# Fitting a nanobody to the helical face of TsaE

How does a binder grip a surface where charged and greasy side chains sit side by side? Burying hydrocarbon is usually favorable, but burying a polar group costs energy unless it finds a partner. That is the problem posed by this site on TsaE, a tRNA threonylcarbamoyladenosine biosynthesis protein from Chrysiogenaceae.

Target sequence: MTTEIKVTTSSEDDTFSLGETIASRIPGPIIIGLKGQLGAGKTTLVKGIARGLGIDPDTVTSPTYSIAQHYEASPHSLCHCDLYRLHSEDDFYHSGIDEMLEDAIAVVEWPEMLPAAITTSSAYGEITLSAISEHERLVSLRLPFWAEGQELPAGE

Starting nanobody (VHH): QVKLEESGGGLVQAGGSLRLSCAASGSLDSFTDMGWFRQAPGKEREFVADIFIRIPFTYYADSVKGRFTIYRDNYKNTVYLQMNSLKPEDTAVYYCNAALRGSRKNYWGQGTQVTVSS

Computed backbone of the complex, before any changes:
């Protein structure tokens, strides 16, 4: 059971910092569905996640045109995907995206196109960004590794 | 290298209060968040409370909401857990945890025992 956590951010910097904080707690491979309207701060959040994984956030761009972008990191790479252009579950499997998501930390926009086998998995989380005002966002977090019996990686 | 030192545990009667401290060896700004976990005998370690360092946000397990308060003192590089209205089921070893910025490394303190007698 995944508890919903709601965080209000008051600036792009806060949304970036939230992404960094989320990434610091990711224990291993996971698929995170990312929802929000255009301009809600999804790319800013992903840049924060990238920073928390040791990836230069300035290299992170929207994957809408490329469908998926891979960012090398250790021990697990970041995969940033946008499934908007897919029309069915068969499209997902035939696109090779399922293989790209294996053993990765994946952030997936338009997660409604993900197969139910993934979204019901214990390694699935979901983040929704909603604009409250010009600068404020409500960020809903449903992350299996946060706030619940979390087994954190040992210090290395 | 990060060191976390907990203190403030002890024996207290039900309904009483304790304040736990977690002193970090360096600035709290090096972390994304710090929090408290606890482990009772024969049980798995469970989350208690978390405080974000860079965003004004705190989060609590349902079992402690309204009774426990997490806060920090940046001058002392210390995070506190104020525990009020203590119950026997709060008896556990309490551990401080801090997540390092820019990596997925986190650090645990050695733990401090809290015992609540009826």
């Amino acid at each position: 059971m995944t508890t919903e956590i709601k965080v209000t951010t008051s600036s792009e910097d806060d949304t970036f910092s939230l992404g960094e904080t989320i990434a610091s707690r990711i224990p291993g491979p996971i698929i995170i569905g990312l929802k929000g309207q255009l301009g809600a701060g999804k790319t800013t959040l992903v840049k924060g996640i990238a920073r928390g994984l040791g990836i230069d956030p300035d290299t992170v761009t929207s994957p809408t045109y490329s469908i998926a972008q891979h960012y090398e990191a250790s021990p697990h790479s970041l995969c940033h995907c946008d499934l908007y252009r897919l029309h069915s579950e068969d499209d997902f499997y035939h696109s090779g995206i399922d293989e790209m998501l294996e053993d990765a930390i994946a952030v997936v926009e338009w997660p409604e196109m993900l197969p139910a086998a993934i979204t019901t998995s214990s390694a699935y989380g979901e983040i929704t960004l909603s604009a409250i005002s010009e600068h404020e966002r409500l960020v809903s977090l449903r992350l299996p590794f946060w706030a619940e019996g979390q087994e954190l990686p040992a210090g290395e | 290298q990060v060191k976390l030192e907990e203190s403030g545990g002890g024996l207290v009667q039900a309904g009483g209060s304790l304040r736990l401290s977690c002193a970090a060896s360096g600035s709290l700004d090096s972390f994304t968040d710090m929090g408290w976990f606890r482990q009772a005998p024969g049980k798995e370690r469970e989350f208690v409370a978390d405080i974000f360092i860079r965003i004004p946000f705190t989060y609590y397990a349902d079992s402690v909401k309204g009774r426990f308060t997490i806060y920090r003192d940046n001058y002392k590089n210390t995070v506190y857990l104020q525990m009020n209205s203590l119950k026997p089921e709060d008896t556990a070893v309490y551990y401080c945890n801090a997540a390092l910025r820019g990596s997925r490394k986190n650090y645990w303190g050695q733990g401090t025992q809290v015992t609540v007698s009826s």

Numbering runs sequentially along each chain, rather than by an antibody scheme. The nanobody's three binding loops, CDR1 to CDR3, meet a target helix carrying Glu20, Thr21, Ser24 and Arg25, along with a nearby strand and the C-terminal region.

Each mutant carries one swap in the nanobody and is compared with the parent sequence, the best design up to that point. None of these binders has been made or tested; structures and binding effects alike are computed.

## p.Ala99Leu

Is binding to the target worse or better with p.Ala99Leu?

Prediction: Much worse. In CDR3, Ala99 rests against the target's Arg25. With leucine, no reliable bound arrangement emerges, so there are no new contacts to inspect. The branched side chain may need more room than the helix leaves.

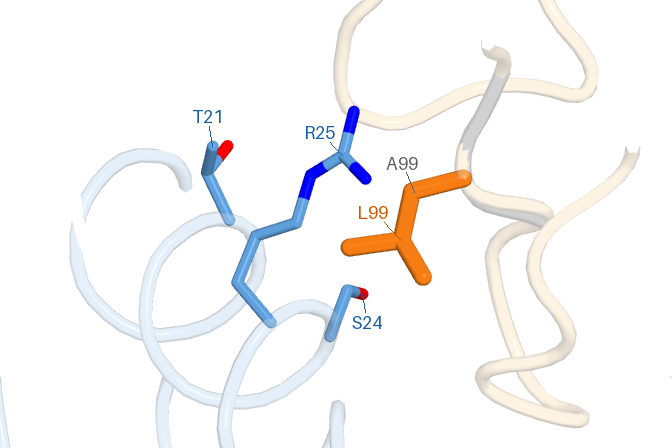
p.Ala99Leu overlaid on the parent's pose, with the old side chain gray, the new one orange, and target Thr21, Ser24 and Arg25 blue. Throughout, dashed lines are the polar contacts of just the one model drawn; the text follows the consensus of the predictions, so the two can differ.

## p.Arg104Leu

Which way does p.Arg104Leu shift affinity?

Prediction: Downward; affinity likely drops sharply. Arg104, also in CDR3, hydrogen-bonds to the backbone of target Ile26 and lies against Leu53 and Pro75. The mutant has no dependable docking position. Leucine is shorter and its side chain cannot hydrogen-bond, so it plausibly loses an anchor.

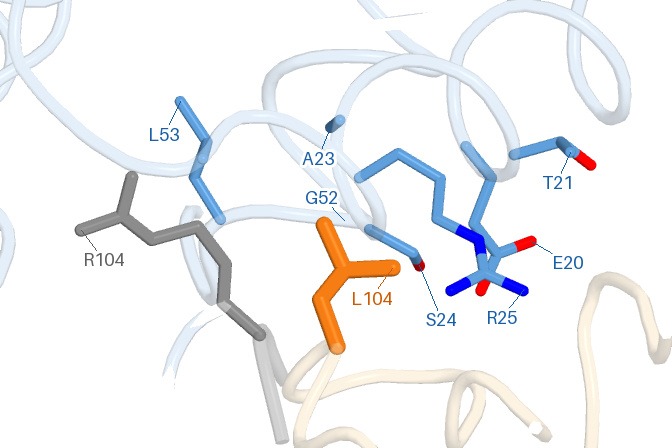
p.Arg104Leu overlaid on the parent's pose, near target Ser24, Arg25 and Leu53.

## p.Asn106His

Does p.Asn106His make this a better binder?

Prediction: Yes, it does. Asn106 in CDR3 hydrogen-bonds to the backbone of target Pro153. Histidine bonds to the backbone of Ser24 instead, while nestling against Arg25 and Pro153. Elsewhere, the binder's Asp50 gains a salt bridge to Arg25, and Ala99 draws away from that arginine.

A flat, polar ring can bond and pack at once, which may help it bridge the helix and the target's tail. This mutant becomes the parent sequence.

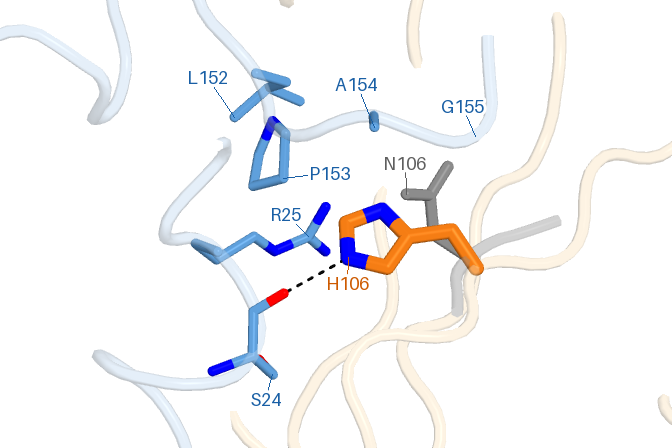
p.Asn106His with target Ser24, Arg25, Leu152 and Pro153.

## p.Thr32Tyr

Is binding worse or better with p.Thr32Tyr?

Prediction: Far worse. Thr32 in CDR1 sits against target Glu20, Thr21 and Ser24, and hydrogen-bonds to Ser24. Tyrosine touches the same residues but bonds to Glu20 instead, and the binder's Phe37 picks up target Gln150. The contacts alone do not explain so large a drop, though the ring may be too bulky this close to the helix.

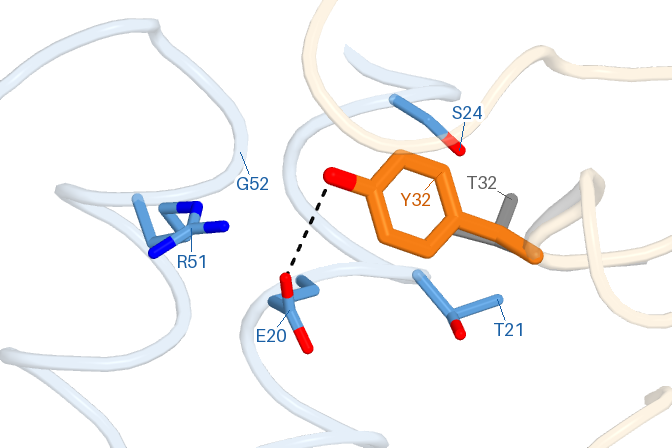
p.Thr32Tyr with target Glu20, Thr21 and Ser24.

## p.Asp33Trp

In which direction does p.Asp33Trp move affinity?

Prediction: Downward; affinity likely falls. Asp33 in CDR1 touches target Thr21 and forms a salt bridge with Arg25. Tryptophan lies against both and hydrogen-bonds to Ser24, but cannot pair charges. The binder's Asn97 and His106 also lose their hold on Arg25, while Tyr59 moves from target Ala147 to Trp146. Extra surface apparently cannot repay the damage around the arginine.

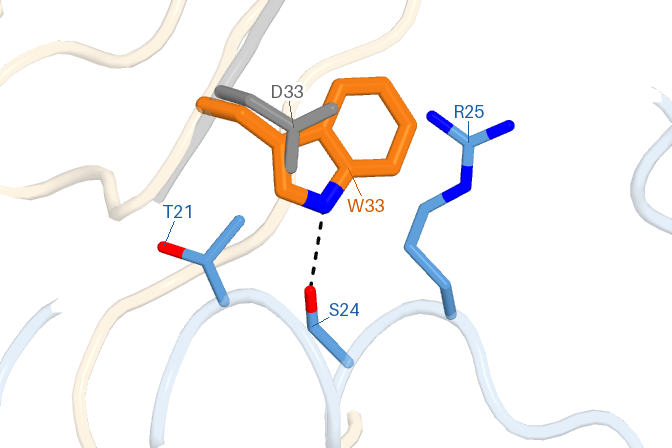
p.Asp33Trp with target Thr21, Ser24 and Arg25.

## p.Ala99Pro

Does p.Ala99Pro improve the binder?

Prediction: Yes. In the current parent, Ala99 only grazes target Ser24 and Arg25, whereas proline settles against both. The binder's Tyr59 also trades target Ala147 for Trp146. Proline's compact ring probably fills the gap without leucine's reach, and it may stiffen CDR3 as well. The swap joins His106 in the parent sequence.

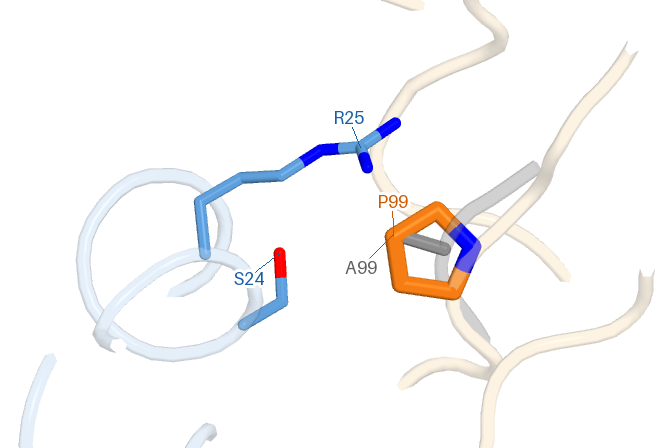
p.Ala99Pro with target Ser24 and Arg25.

## p.Arg104Tyr

Is binding worse or better with p.Arg104Tyr?

Prediction: Neither; about the same. Tyrosine keeps arginine's hydrogen bond to the backbone of target Ile26 and its contact with Leu53, adding Pro75 and His76. Set beside the leucine mutant, this suggests that reach and hydrogen bonding matter more here than positive charge. The parent keeps Arg104.

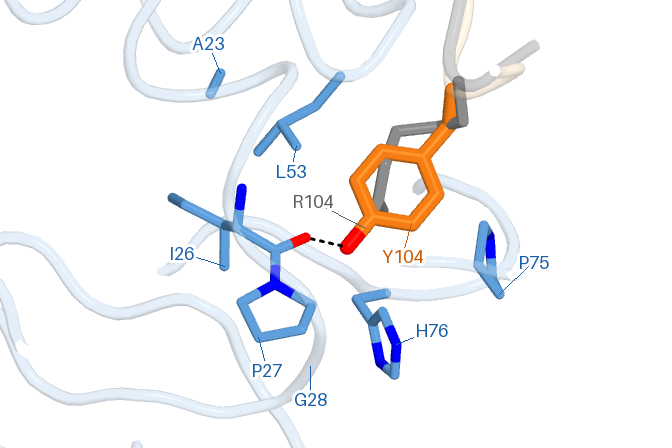
p.Arg104Tyr with target Ile26, Leu53, Pro75 and His76.

## p.Thr32Gln

Which way does p.Thr32Gln push affinity?

Prediction: Downward, and likely by a lot. Of threonine's target partners, glutamine keeps only Glu20, giving up Thr21 and the hydrogen-bonded Ser24. The binder's Ile55 also slips off target Ser17. Like tyrosine, glutamine is polar but longer than threonine and misses the Ser24 bond, so a short hydroxyl side chain seems the better fit.

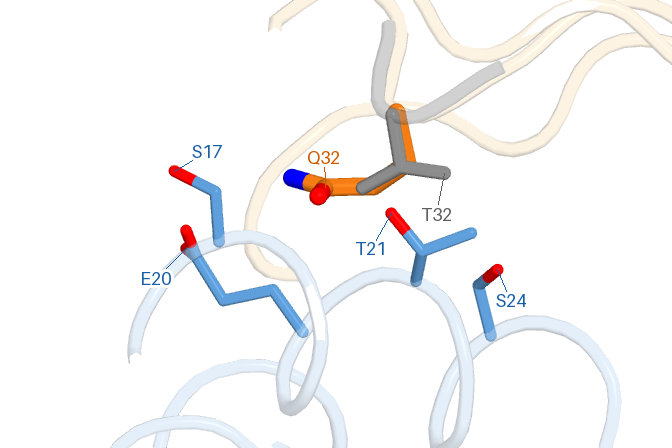
p.Thr32Gln with target Ser17, Glu20, Thr21 and Ser24.

## p.Tyr59Ser

Does p.Tyr59Ser make a better binder?

Prediction: No, a worse one. Tyr59 in CDR2 leans on target Ile5 and Trp146 and hydrogen-bonds to the latter. Serine makes no lasting contact with the target. It still has a hydroxyl, but is presumably too short to deliver it or to cover these hydrophobic side chains.

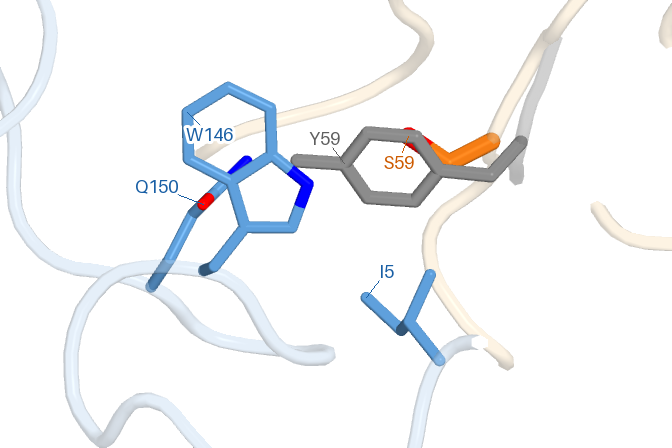
p.Tyr59Ser with target Ile5, Trp146 and Gln150.

## p.Pro99Phe

Is binding worse or better with p.Pro99Phe?

Prediction: Much worse. Phenylalanine still meets target Ser24 and Arg25, but its neighbors rearrange. On the binder, Asn97 loses its bond to Arg25, Tyr59 loses its packing with Trp146, and Arg104 comes against Ser24. His106 abandons the Ser24 backbone for that of target Pro153 and Ala154. As with leucine, bulk is the likely problem.

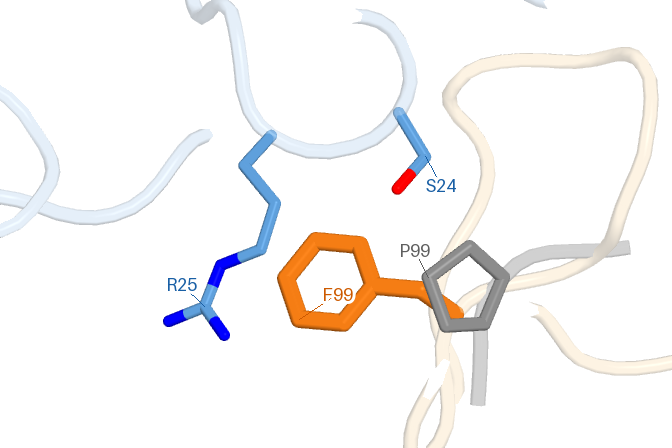
p.Pro99Phe with target Ser24 and Arg25.

## p.Arg101Leu

In which direction does p.Arg101Leu shift affinity?

Prediction: Neither; affinity is likely about unchanged. Arg101 in CDR3 forms a salt bridge with target Glu20 but also sits near the positive Arg51. Leucine simply rests on Glu20, and the binder's Arg45 gains contact with target Leu152. Losing an attraction and a repulsion together may roughly cancel out. Arg101 stays.

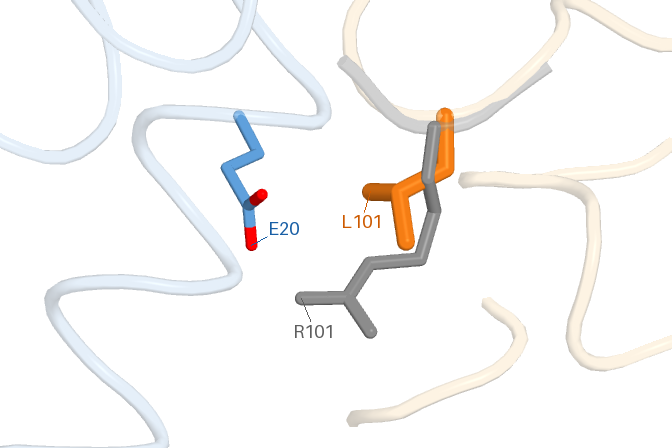
p.Arg101Leu with target Glu20.

## p.Arg101His

Does p.Arg101His give a better binder?

Prediction: No, a worse one. Histidine replaces the salt bridge with a hydrogen bond and packing against target Glu20. Since leucine also gives up the bridge at no apparent cost, that loss cannot be the whole story. The contacts leave the difference unexplained.

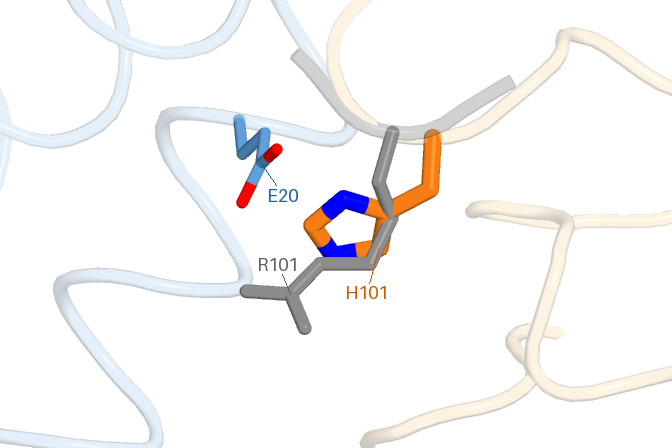
p.Arg101His with target Glu20.

## p.Ile55Asp

Is binding worse or better with p.Ile55Asp?

Prediction: Far worse. Ile55 in CDR2 fits against target Asp14, Ser17 and Leu18. With aspartate, the complex has no trustworthy arrangement. The swap removes hydrocarbon from beside Leu18 and would put a negative charge near Asp14, and either could hurt.

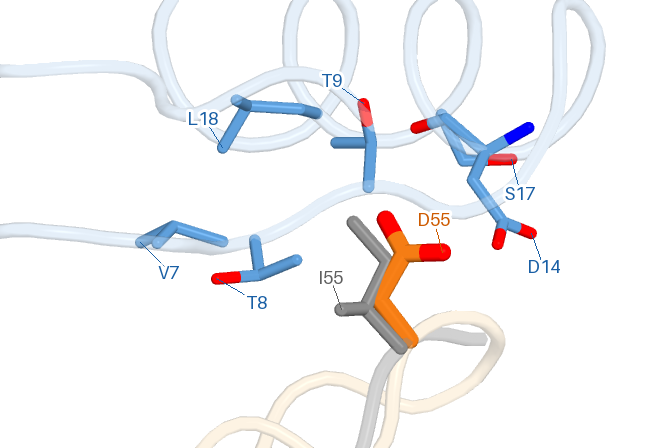
p.Ile55Asp with target Val7, Asp14, Ser17 and Leu18.

## p.Ile55Ser

Which way does p.Ile55Ser move affinity?

Prediction: Downward; a steep drop is likely. Serine also leaves the nanobody without a convincing bound position. Because it is neutral, repulsion from target Asp14 cannot explain both results. The shared cause is more probably the loss of isoleucine's hydrophobic bulk against Leu18 and its neighbors.

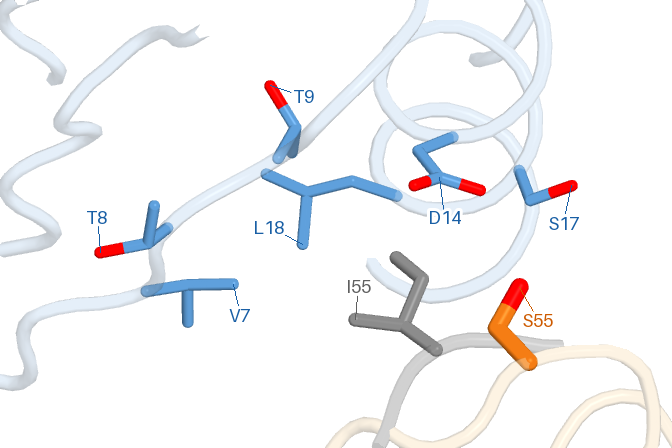
p.Ile55Ser with target Val7, Asp14, Ser17 and Leu18.

## p.Pro99Gly

Does p.Pro99Gly improve the binder?

Prediction: No, it makes it worse. Glycine loses proline's steady contact with target Ser24 and Arg25, and the binder's Asn97 and His106 let go of Arg25 too. With no side chain and a freer backbone, it probably leaves a gap and a looser loop. This position appears sensitive to too little bulk as well as too much.

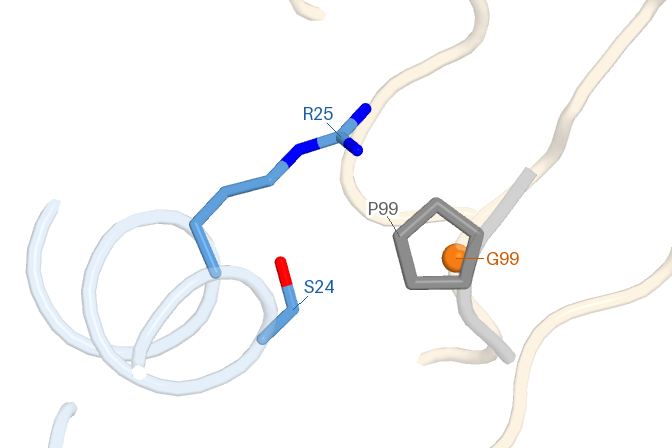
p.Pro99Gly with target Ser24 and Arg25.

## p.Tyr59Phe

Is binding worse or better with p.Tyr59Phe?

Prediction: Neither; essentially unchanged. Phenylalanine loses the hydrogen bond to target Trp146 but stays against Ile5 and Trp146. Serine keeps a hydroxyl without the ring and phenylalanine does the reverse, so together they point to the ring as the useful part. The parent retains Tyr59.

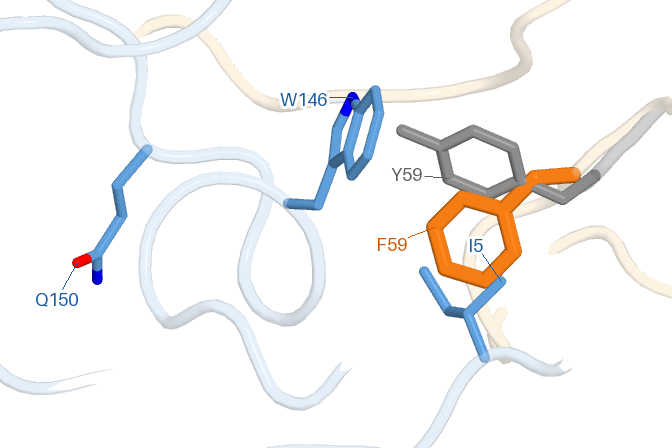
p.Tyr59Phe with target Ile5, Trp146 and Gln150.

## p.Ser103Asp

In which direction does p.Ser103Asp shift affinity?

Prediction: Neither; affinity likely holds about level. At this CDR3 position, serine and aspartate both just brush target Gly52. The binder's His106 loses contact with target Pro153, with no evident penalty. The new charge probably faces mostly water, and the swap is not carried forward.

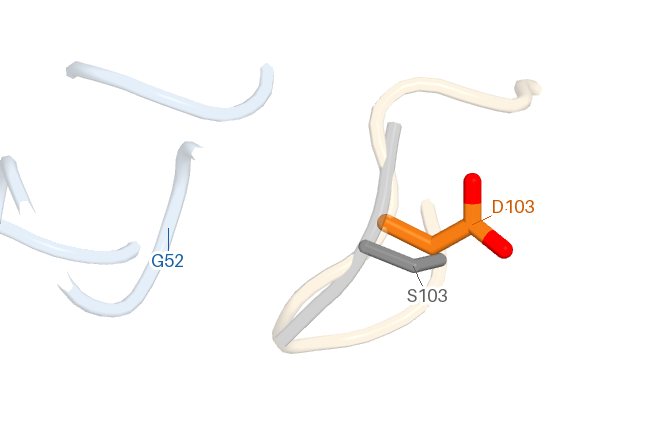
p.Ser103Asp with target Gly52.

## The resulting nanobody

The best design carries p.Asn106His and p.Ala99Pro, both in CDR3. It is predicted to bind far better than the starting nanobody, with a confidently modelled interface.

Final sequence: QVKLEESGGGLVQAGGSLRLSCAASGSLDSFTDMGWFRQAPGKEREFVADIFIRIPFTYYADSVKGRFTIYRDNYKNTVYLQMNSLKPEDTAVYYCNAPLRGSRKHYWGQGTQVTVSS

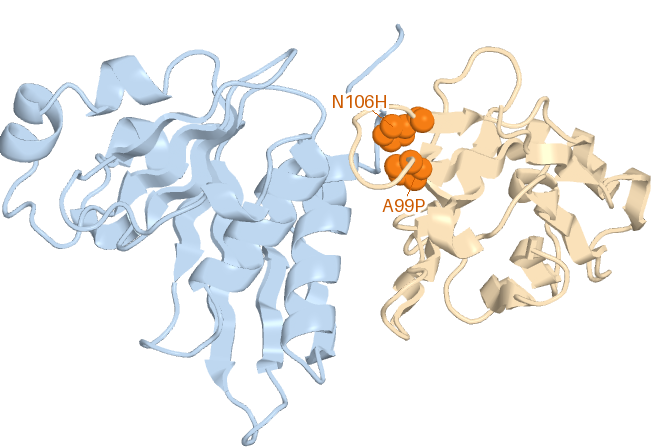
The whole final complex, with the target pale blue, the binder pale orange, and the changed side chains as orange spheres.

## What this target wants

The predictions favor a close fit around the target's Ser24 and Arg25. On the binder, that means a short hydroxyl side chain at 32, an acid at 33 to pair with Arg25, compact proline at 99, and histidine at 106 to bond and pack together. Asn97 adds a hydrogen bond to Arg25, though it is never swapped here.

On either side, they favor hydrophobic bulk at binder position 55 against target Leu18, an aromatic ring at 59 against Ile5 and Trp146, and a long hydrogen-bond donor at 104, arginine or tyrosine, to reach the Ile26 backbone. There is some latitude at 101, which accepts leucine but fares worse with histidine, and at 103, which accepts aspartate.

The swaps they disfavor are larger side chains at 32, tryptophan at 33, bulky residues or glycine at 99, small polar residues at 55 or 59, and leucine at 104.